Engineer: A tryptophan on one of the target's helices meets several binder side chains at once. The target is a helix-turn-helix transcriptional regulator from Haloarculaceae, possibly just one domain of it.

Target sequence: MATDTKPEDPSDEAHVTDEHVLVSVLGDHPKTKILATFVGNPEMDFNVTEIADYANLKRDTVYKYLDTLKGWGLIEETRRVGNSQMYALNTENDANEAFAKFEWELLTHLGDKEQAGELDDQNNPLP

Starting 88-residue minibinder: SEEKRERRKLARAAIYVNKIKQRMFWQSRDEENIAKFRKIVDDAKRAKNLEEMKEVFEKVLKLAEEIPEAFDEEKVKRIGFLEFLLNN

A model of the two together, with the target as the first chain:
């Protein structure tokens, strides 16, 4: 949906995020982008504005899918900072750990193929 | 262009550095080691050129020497990917 994606900020270079490979492999969906942001930073919490920036999504989209991910037990509320609710990955959920491991193994496999010259530029999910 | 290729290398290098931190988190939950590595990740995100990113790489190597028990074979392999990226 055109309304799900925040316009790119042309003054900033590529975001340093972990979402590129997961988005390429699993598809460009807000839930994937949000979950990838949290899985890449399991030791941190974020407010909605920060999630929106990292995932390149509109705030309304983040609120919608964040409620879903919370309901599934993958993301949890942590603390309040002023009027802002903070959120973090539920690191005690085995599915989150398995998802993080999946990404790690995928990046290792693709790294091996790239070093072997086996990835072409048109079909390379690495950033 | 050469500038575009350098920017892509910088972005990917920062991702690789963060993935080592991320993997370390899941294996040990050692808050002190994660905090040390978080500082290196922050430096990687701020690196403006390959020379600064090579300085980040040296910090990763130094930390690996200081806490070798936190760097198993798979993390050492990821350091190898980072080295390959920075030199090619």
């Amino acid at each position: 949906m055109a309304t799900d994606t925040k316009p790119e900020d042309p003054s900033d270079e590529a975001h340093v995020t972990d979402e590129h490979v997961l988005v390429s492999v699993l598809g460009d969906h807000p839930k994937t982008k949000i979950l990838a942001t949290f899985v890449g930073n399991p030791e941190m919490d974020f407010n909605v504005t920060e999630i929106a920036d990292y995932a390149n999504l509109k705030r309304d989209t983040v609120y919608k899918y964040l409620d879903t991910l919370k309901g599934w037990g993958l993301i949890e509320e942590t603390r309040r900072v002023g009027n802002s609710q903070m959120y973090a990955l539920n690191t005690e959920n085995d599915a989150n750990e398995a998802f993080a491991k999946f990404e790690w193994e995928l990046l290792t496999h693709l790294g091996d193929k790239e070093q072997a010259g086996e990835l072409d530029d048109q079909n390379n999910p690495l950033p | 262009s050469e500038e575009k290729r350098e920017r892509r290398k910088l972005a990917r290098a920062a991702i690789y550095v963060n993935k080592i931190k991320q993997r370390m988190f899941w294996q040990s939950r050692d808050e002190e080691n994660i905090a040390k590595f978080r500082k290196i990740v922050d430096d990687a995100k701020r690196a403006k050129n390959l020379e600064e990113m090579k300085e980040v790489f040296e910090k990763v190597l130094k930390l690996a020497e200081e806490i070798p028990e936190a760097f198993d074979e798979e993390k050492v392999k990821r350091i190898g990917f980072l080295e390959f990226l920075l030199n090619n």

Analyst: That is target W104, contacted by the binder's first and fourth helices. Every structure and every shift in binding here is computed, with no measurement to confirm it.

Engineer: What about K21R with F81Y? Binder K21 forms a salt bridge with target E43, and F81 rests against target T108, G111 and Q115.

Analyst: Predicted affinity falls, so the start remains the baseline. R21 keeps the bridge and adds a hydrogen bond to target G40's backbone. Y81 bonds to E114 but leaves T108, perhaps trading away useful packing.

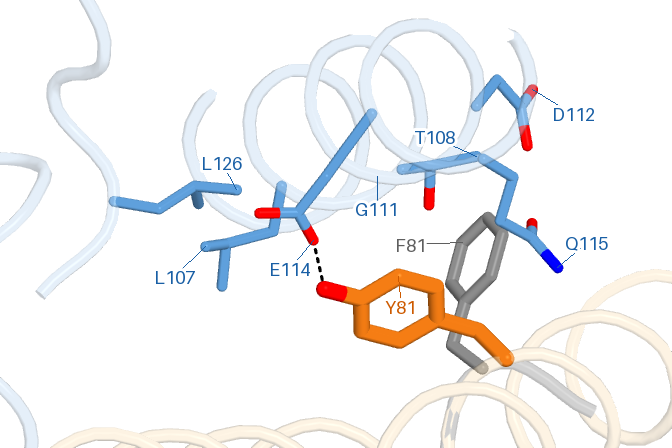
F81Y near target T108, G111 and E114, with the old side chain gray, the new one orange and target residues blue. Here and below, any dashes link polar atoms that lie close in one sampled model; only those that persist from model to model count as bonds in the text.

Engineer: And R7I with F84R? R7 pairs with target E13, while F84 lies against target Q115.

Analyst: Predicted affinity rises, and both substitutions enter the baseline. I7 only grazes target A14, but R84 adds a hydrogen bond to its packing on Q115, plausibly suiting that polar neighbor. Binder K45 also gains a salt bridge to target D18.

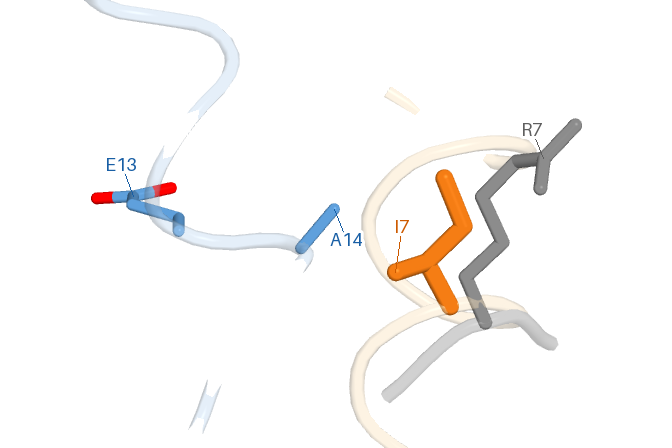
R7I beside target E13 and A14.

Engineer: N18K with E74D? Binder N18 hydrogen-bonds to target D18 and the G40 backbone; E74 packs against and bonds to target W104.

Analyst: This mutant is expected to be a much weaker binder. Both positions lose their hydrogen bonds, though D74 still touches W104. Lysine may be too long for the loop, and aspartate too short to bond.

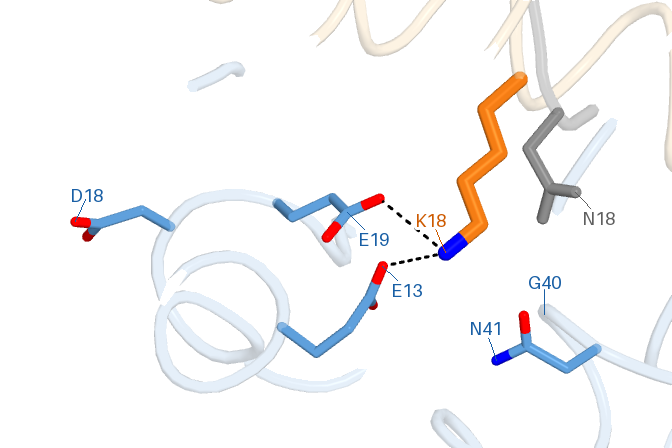
N18K among target D18, G40 and N41.

Engineer: W26L with K45S? W26 spans target P42, L89, T91, N96, E97 and A100, and K45 has its bridge to target D18.

Analyst: Predicted affinity falls sharply. L26 reaches only P42, and S45 loses the bridge. Leucine probably covers too little of that broad patch, though either substitution could contribute.

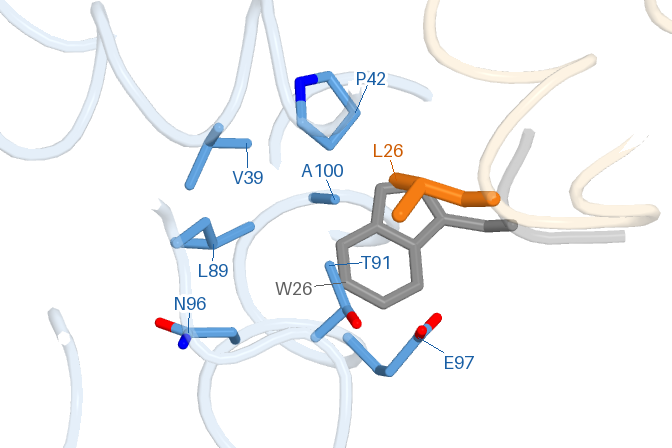
W26L facing target P42, L89 and A100.

Engineer: E74I with F81Y? E74 bonds to target W104; F81 sits on target T108, G111 and Q115.

Analyst: Predicted affinity is lower. I74 lets go of W104, and Y81 exchanges its packing for a hydrogen bond to target E114, apparently poor compensation.

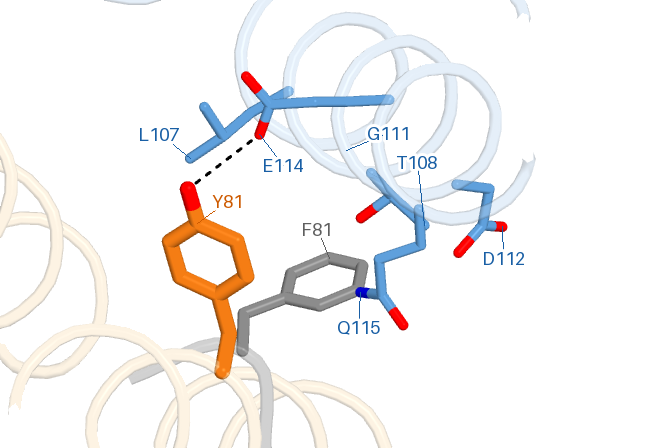
F81Y with target T108, E114 and Q115.

Engineer: K75A with R78K? K75 only brushes target W104. R78 packs against target W104 and L107, bonding to T108 and the W104 backbone.

Analyst: Expect a weaker binder. A75 stays marginal, while K78 keeps the packing and T108 bond but loses the backbone bond. Lysine's single amino group may span those partners less well than arginine's head.

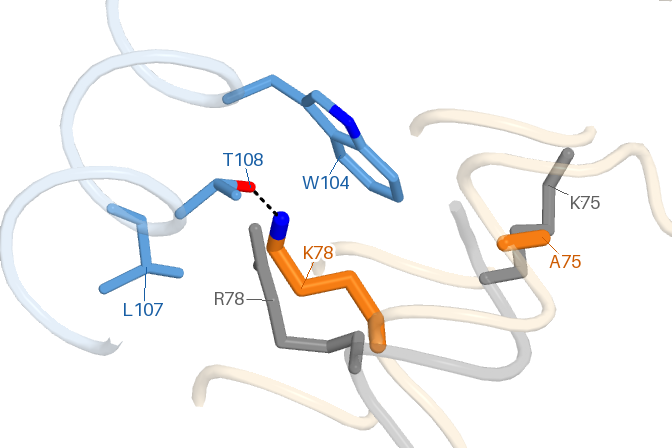
R78K and K75A near target W104, L107 and T108.

Engineer: Suppose R78K, at that same site, comes with Y16V? Binder Y16 leans on target L107.

Analyst: Predicted affinity falls. V16 and K78 both pack only against W104, and binder K19 also leaves L107. Uncovering that hydrophobic leucine may be costly.

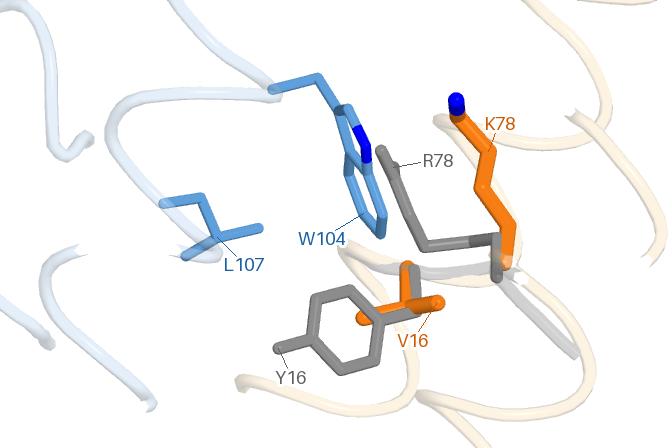
R78K and Y16V by target W104 and L107, with the old binder laid onto the new pose.

Engineer: K4L with Y16L? K4 skims target E13, and Y16 contacts target L107.

Analyst: The mutant is expected to be a weaker binder. L4 has no lasting contact, and L16 still meets L107. Binder F81 and R84 lose some packing, but the contacts offer no clear explanation.

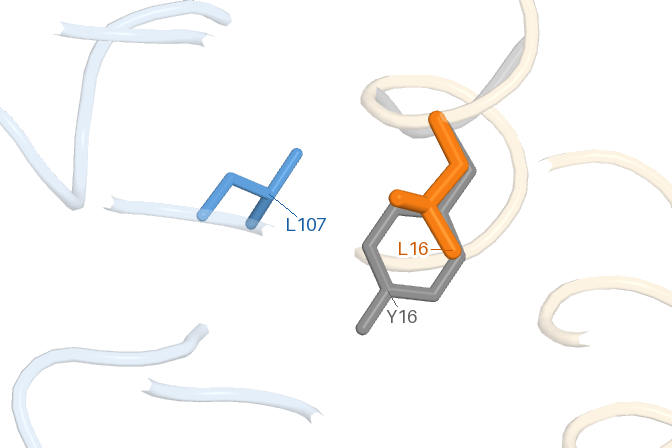
Y16L next to target L107.

Engineer: K19A with R78M? Binder K19 lies across target E103, W104 and L107, forming a salt bridge with E103. R78 covers W104 and L107, with its two hydrogen bonds.

Analyst: Predicted affinity is higher, and both join the baseline. A19 and M78 each pack against W104, while binder I15 reaches L107 and A11 reaches P127. Despite the lost polar bonds, this hydrophobic patch may prefer smaller, uncharged neighbors. Neither substitution earns the credit alone.

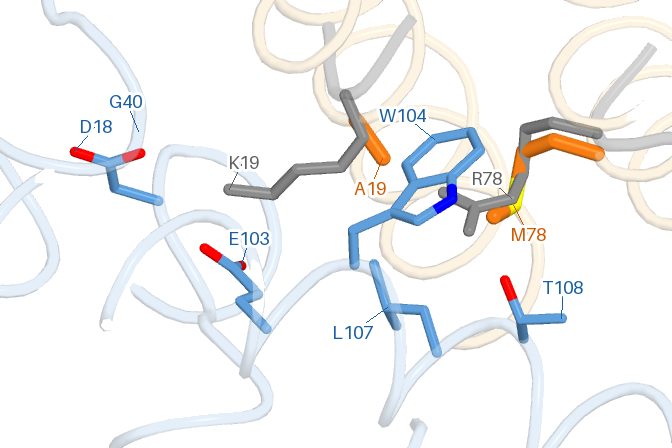
K19A and R78M around target E103, W104 and L107.

Engineer: W26F with R29S? W26 covers the patch around target P42; R29 bonds to target T91's backbone and pairs with E92.

Analyst: Predicted affinity is about the same, so the baseline stays. F26 retains P42, E97 and A100, and S29 loses contact. An aromatic ring seems sufficient at 26, and R29's bonds look dispensable.

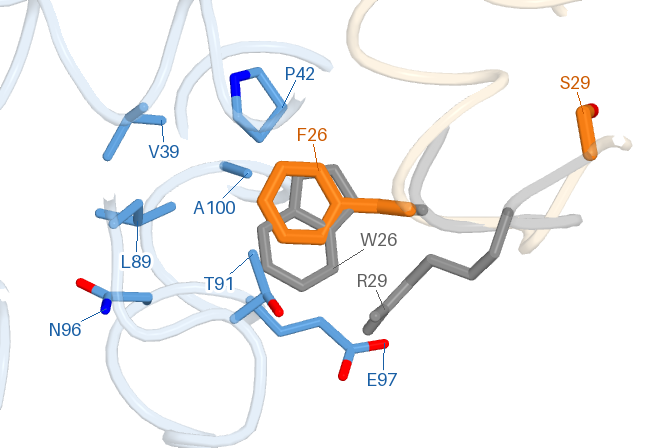
W26F and R29S near target P42, T91 and A100.

Engineer: K4R with R29K? K4 now has no stable partner, and R29 holds target T91 and E92.

Analyst: Predicted affinity hardly moves, and neither is kept. R4 remains unengaged and K29 just brushes both partners, again suggesting those loop bonds add little.

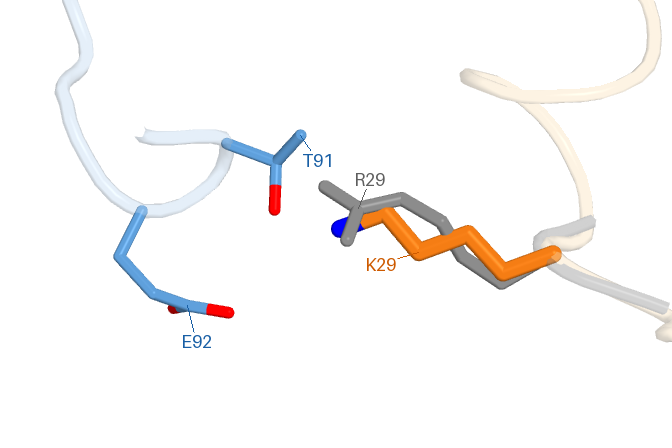
R29K beside target T91 and E92.

Engineer: R23L with K45M? R23 packs against target W104 and the like-charged K101; K45 pairs with target D18.

Analyst: Predicted affinity is lower. L23 touches only W104, M45 cannot form the bridge, and binder E74 loses its bond to W104. Those losses may outweigh any relief from charge repulsion.

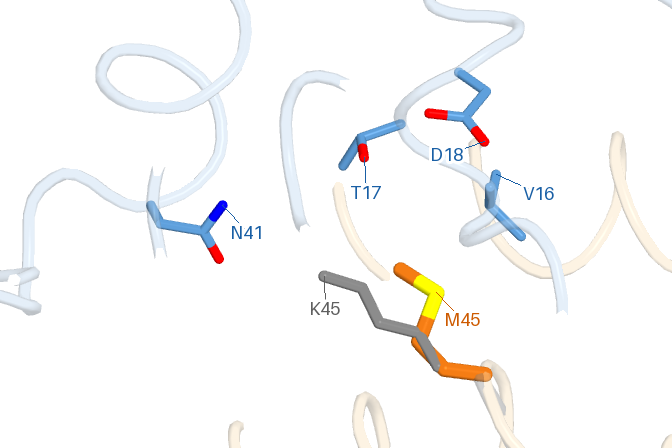
K45M near target V16 and D18.

Engineer: R38P with F81Y? R38 bonds to target N41, pairs with E43 and packs against M44. F81 now rests on target T108, G111 and D112.

Analyst: A weaker binder is expected. Y81 gains hydrogen bonds to D112 and the T108 backbone, but P38 loses every contact. Proline may also disturb the binder's second helix.

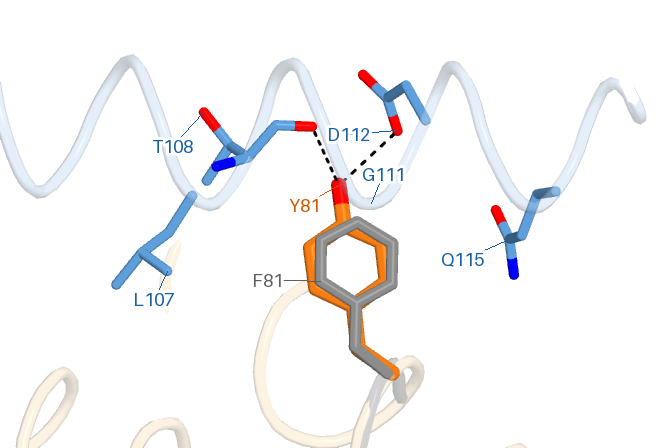
F81Y among target T108, G111 and D112.

Engineer: N18V with Q22F? Binder N18 bonds to target G40's backbone, while Q22 packs against target V39 and bonds to E103.

Analyst: Predicted affinity falls steeply. The model cannot place this mutant reliably, so its contacts are unknown. Neither new side chain can hydrogen-bond, which could leave polar target groups unsatisfied.

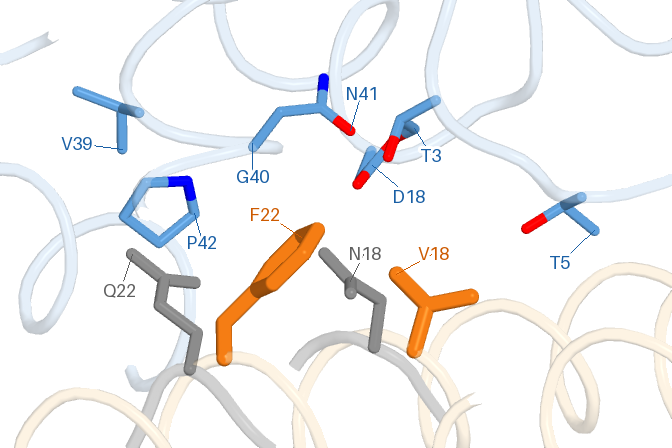
Q22F and N18V near target V39, G40 and N41.

Engineer: K21A with M78K? K21 bonds to target G40 and N41 and pairs with E43; M78 lies on target W104.

Analyst: Predicted affinity is far lower. A21 loses its hold on the loop, a likely cost. K78 bonds to T108 and the W104 backbone, but returns charge to the hydrophobic patch.

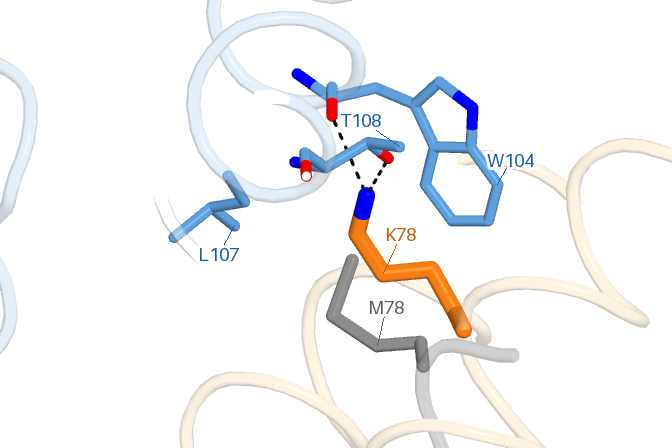
M78K beside target W104, L107 and T108.

Engineer: A19V with M78R? Both existing side chains pack against target W104.

Analyst: The mutant is expected to be a far weaker binder. V19 touches target E103, W104 and L107, and R78 bonds to T108, yet binder R8 and A11 leave target P127. Extra bulk may displace the first helix, so more local contacts need not help.

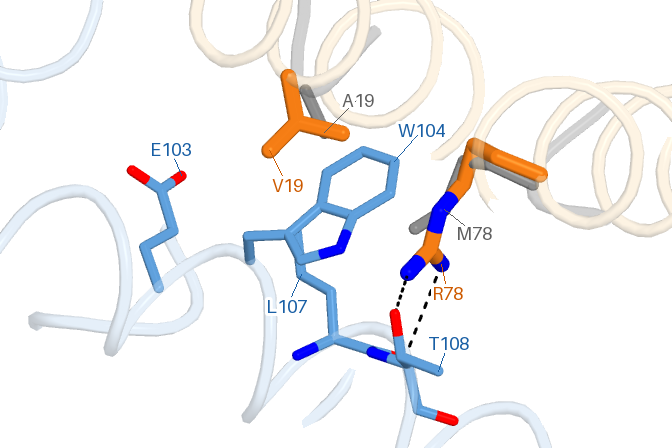
M78R and A19V around target E103, W104 and T108.

Engineer: E31P with K75D? E31 has no regular target partner, and K75 grazes target W104.

Analyst: Predicted affinity is essentially unchanged, and neither is adopted. Both positions stay peripheral. Binder K45's bridge to target D18 disappears, suggesting it is not essential.

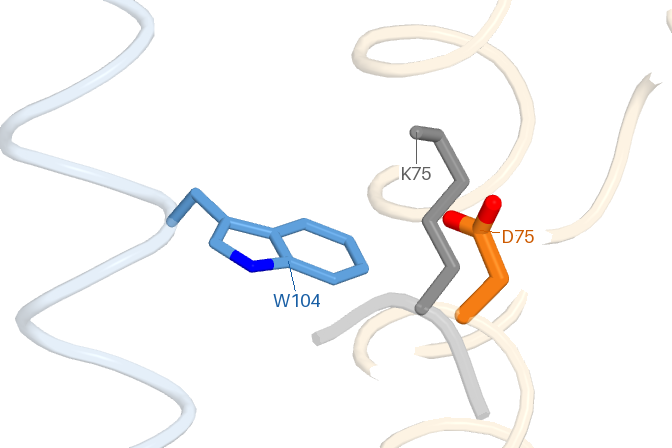
K75D near target W104.

Engineer: F25Y with I34V? F25 packs against target P42, E43 and T91, and I34 against E43.

Analyst: Predicted affinity holds level, leaving the baseline in place. Y25 and V34 keep the same partners, so this edge seems to tolerate conservative substitutions.

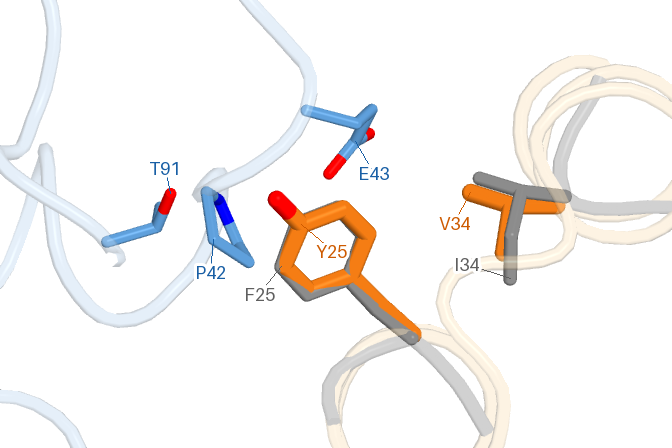
F25Y and I34V against target P42, E43 and T91.

Engineer: Which design comes out best overall?

Analyst: The one carrying R7I, F84R, K19A and R78M. Its predicted affinity is far higher than the start's, with a confidently modelled interface.

Final sequence: SEEKREIRKLARAAIYVNAIKQRMFWQSRDEENIAKFRKIVDDAKRAKNLEEMKEVFEKVLKLAEEIPEAFDEEKVKMIGFLERLLNN

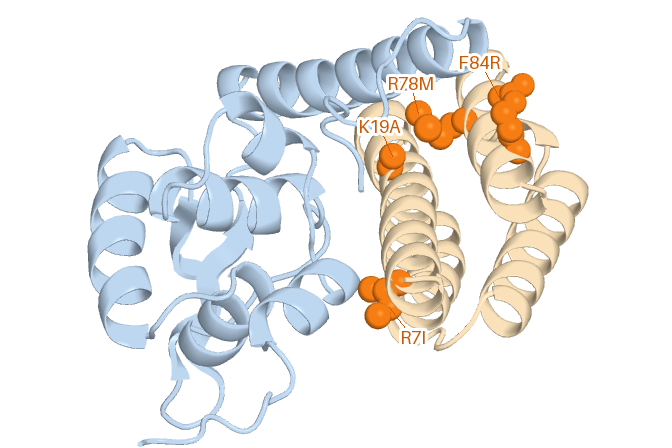
The final complex, with the target pale blue, the binder pale orange and side chains differing from the start as orange spheres.

Engineer: What does this target want from a binder?

Analyst: The predictions favor compact or flexible nonpolar side chains against target W104, alanine at binder 19 and methionine at 78, with E74 supplying a hydrogen bond. Toward target V39 to M44, they favor polar binder residues N18, K21, Q22 and R38. Binder 25 and 26 suit aromatic rings over target P42, and R84 suits target Q115.

They disfavor extra bulk at 19 together with positive charge at 78, leucine at 26, smaller aliphatic residues at 16, tyrosine in place of F81, and stripping the hydrogen bonds to the target's G40 loop. Substitutions always come in pairs here, so each single-position preference remains an inference.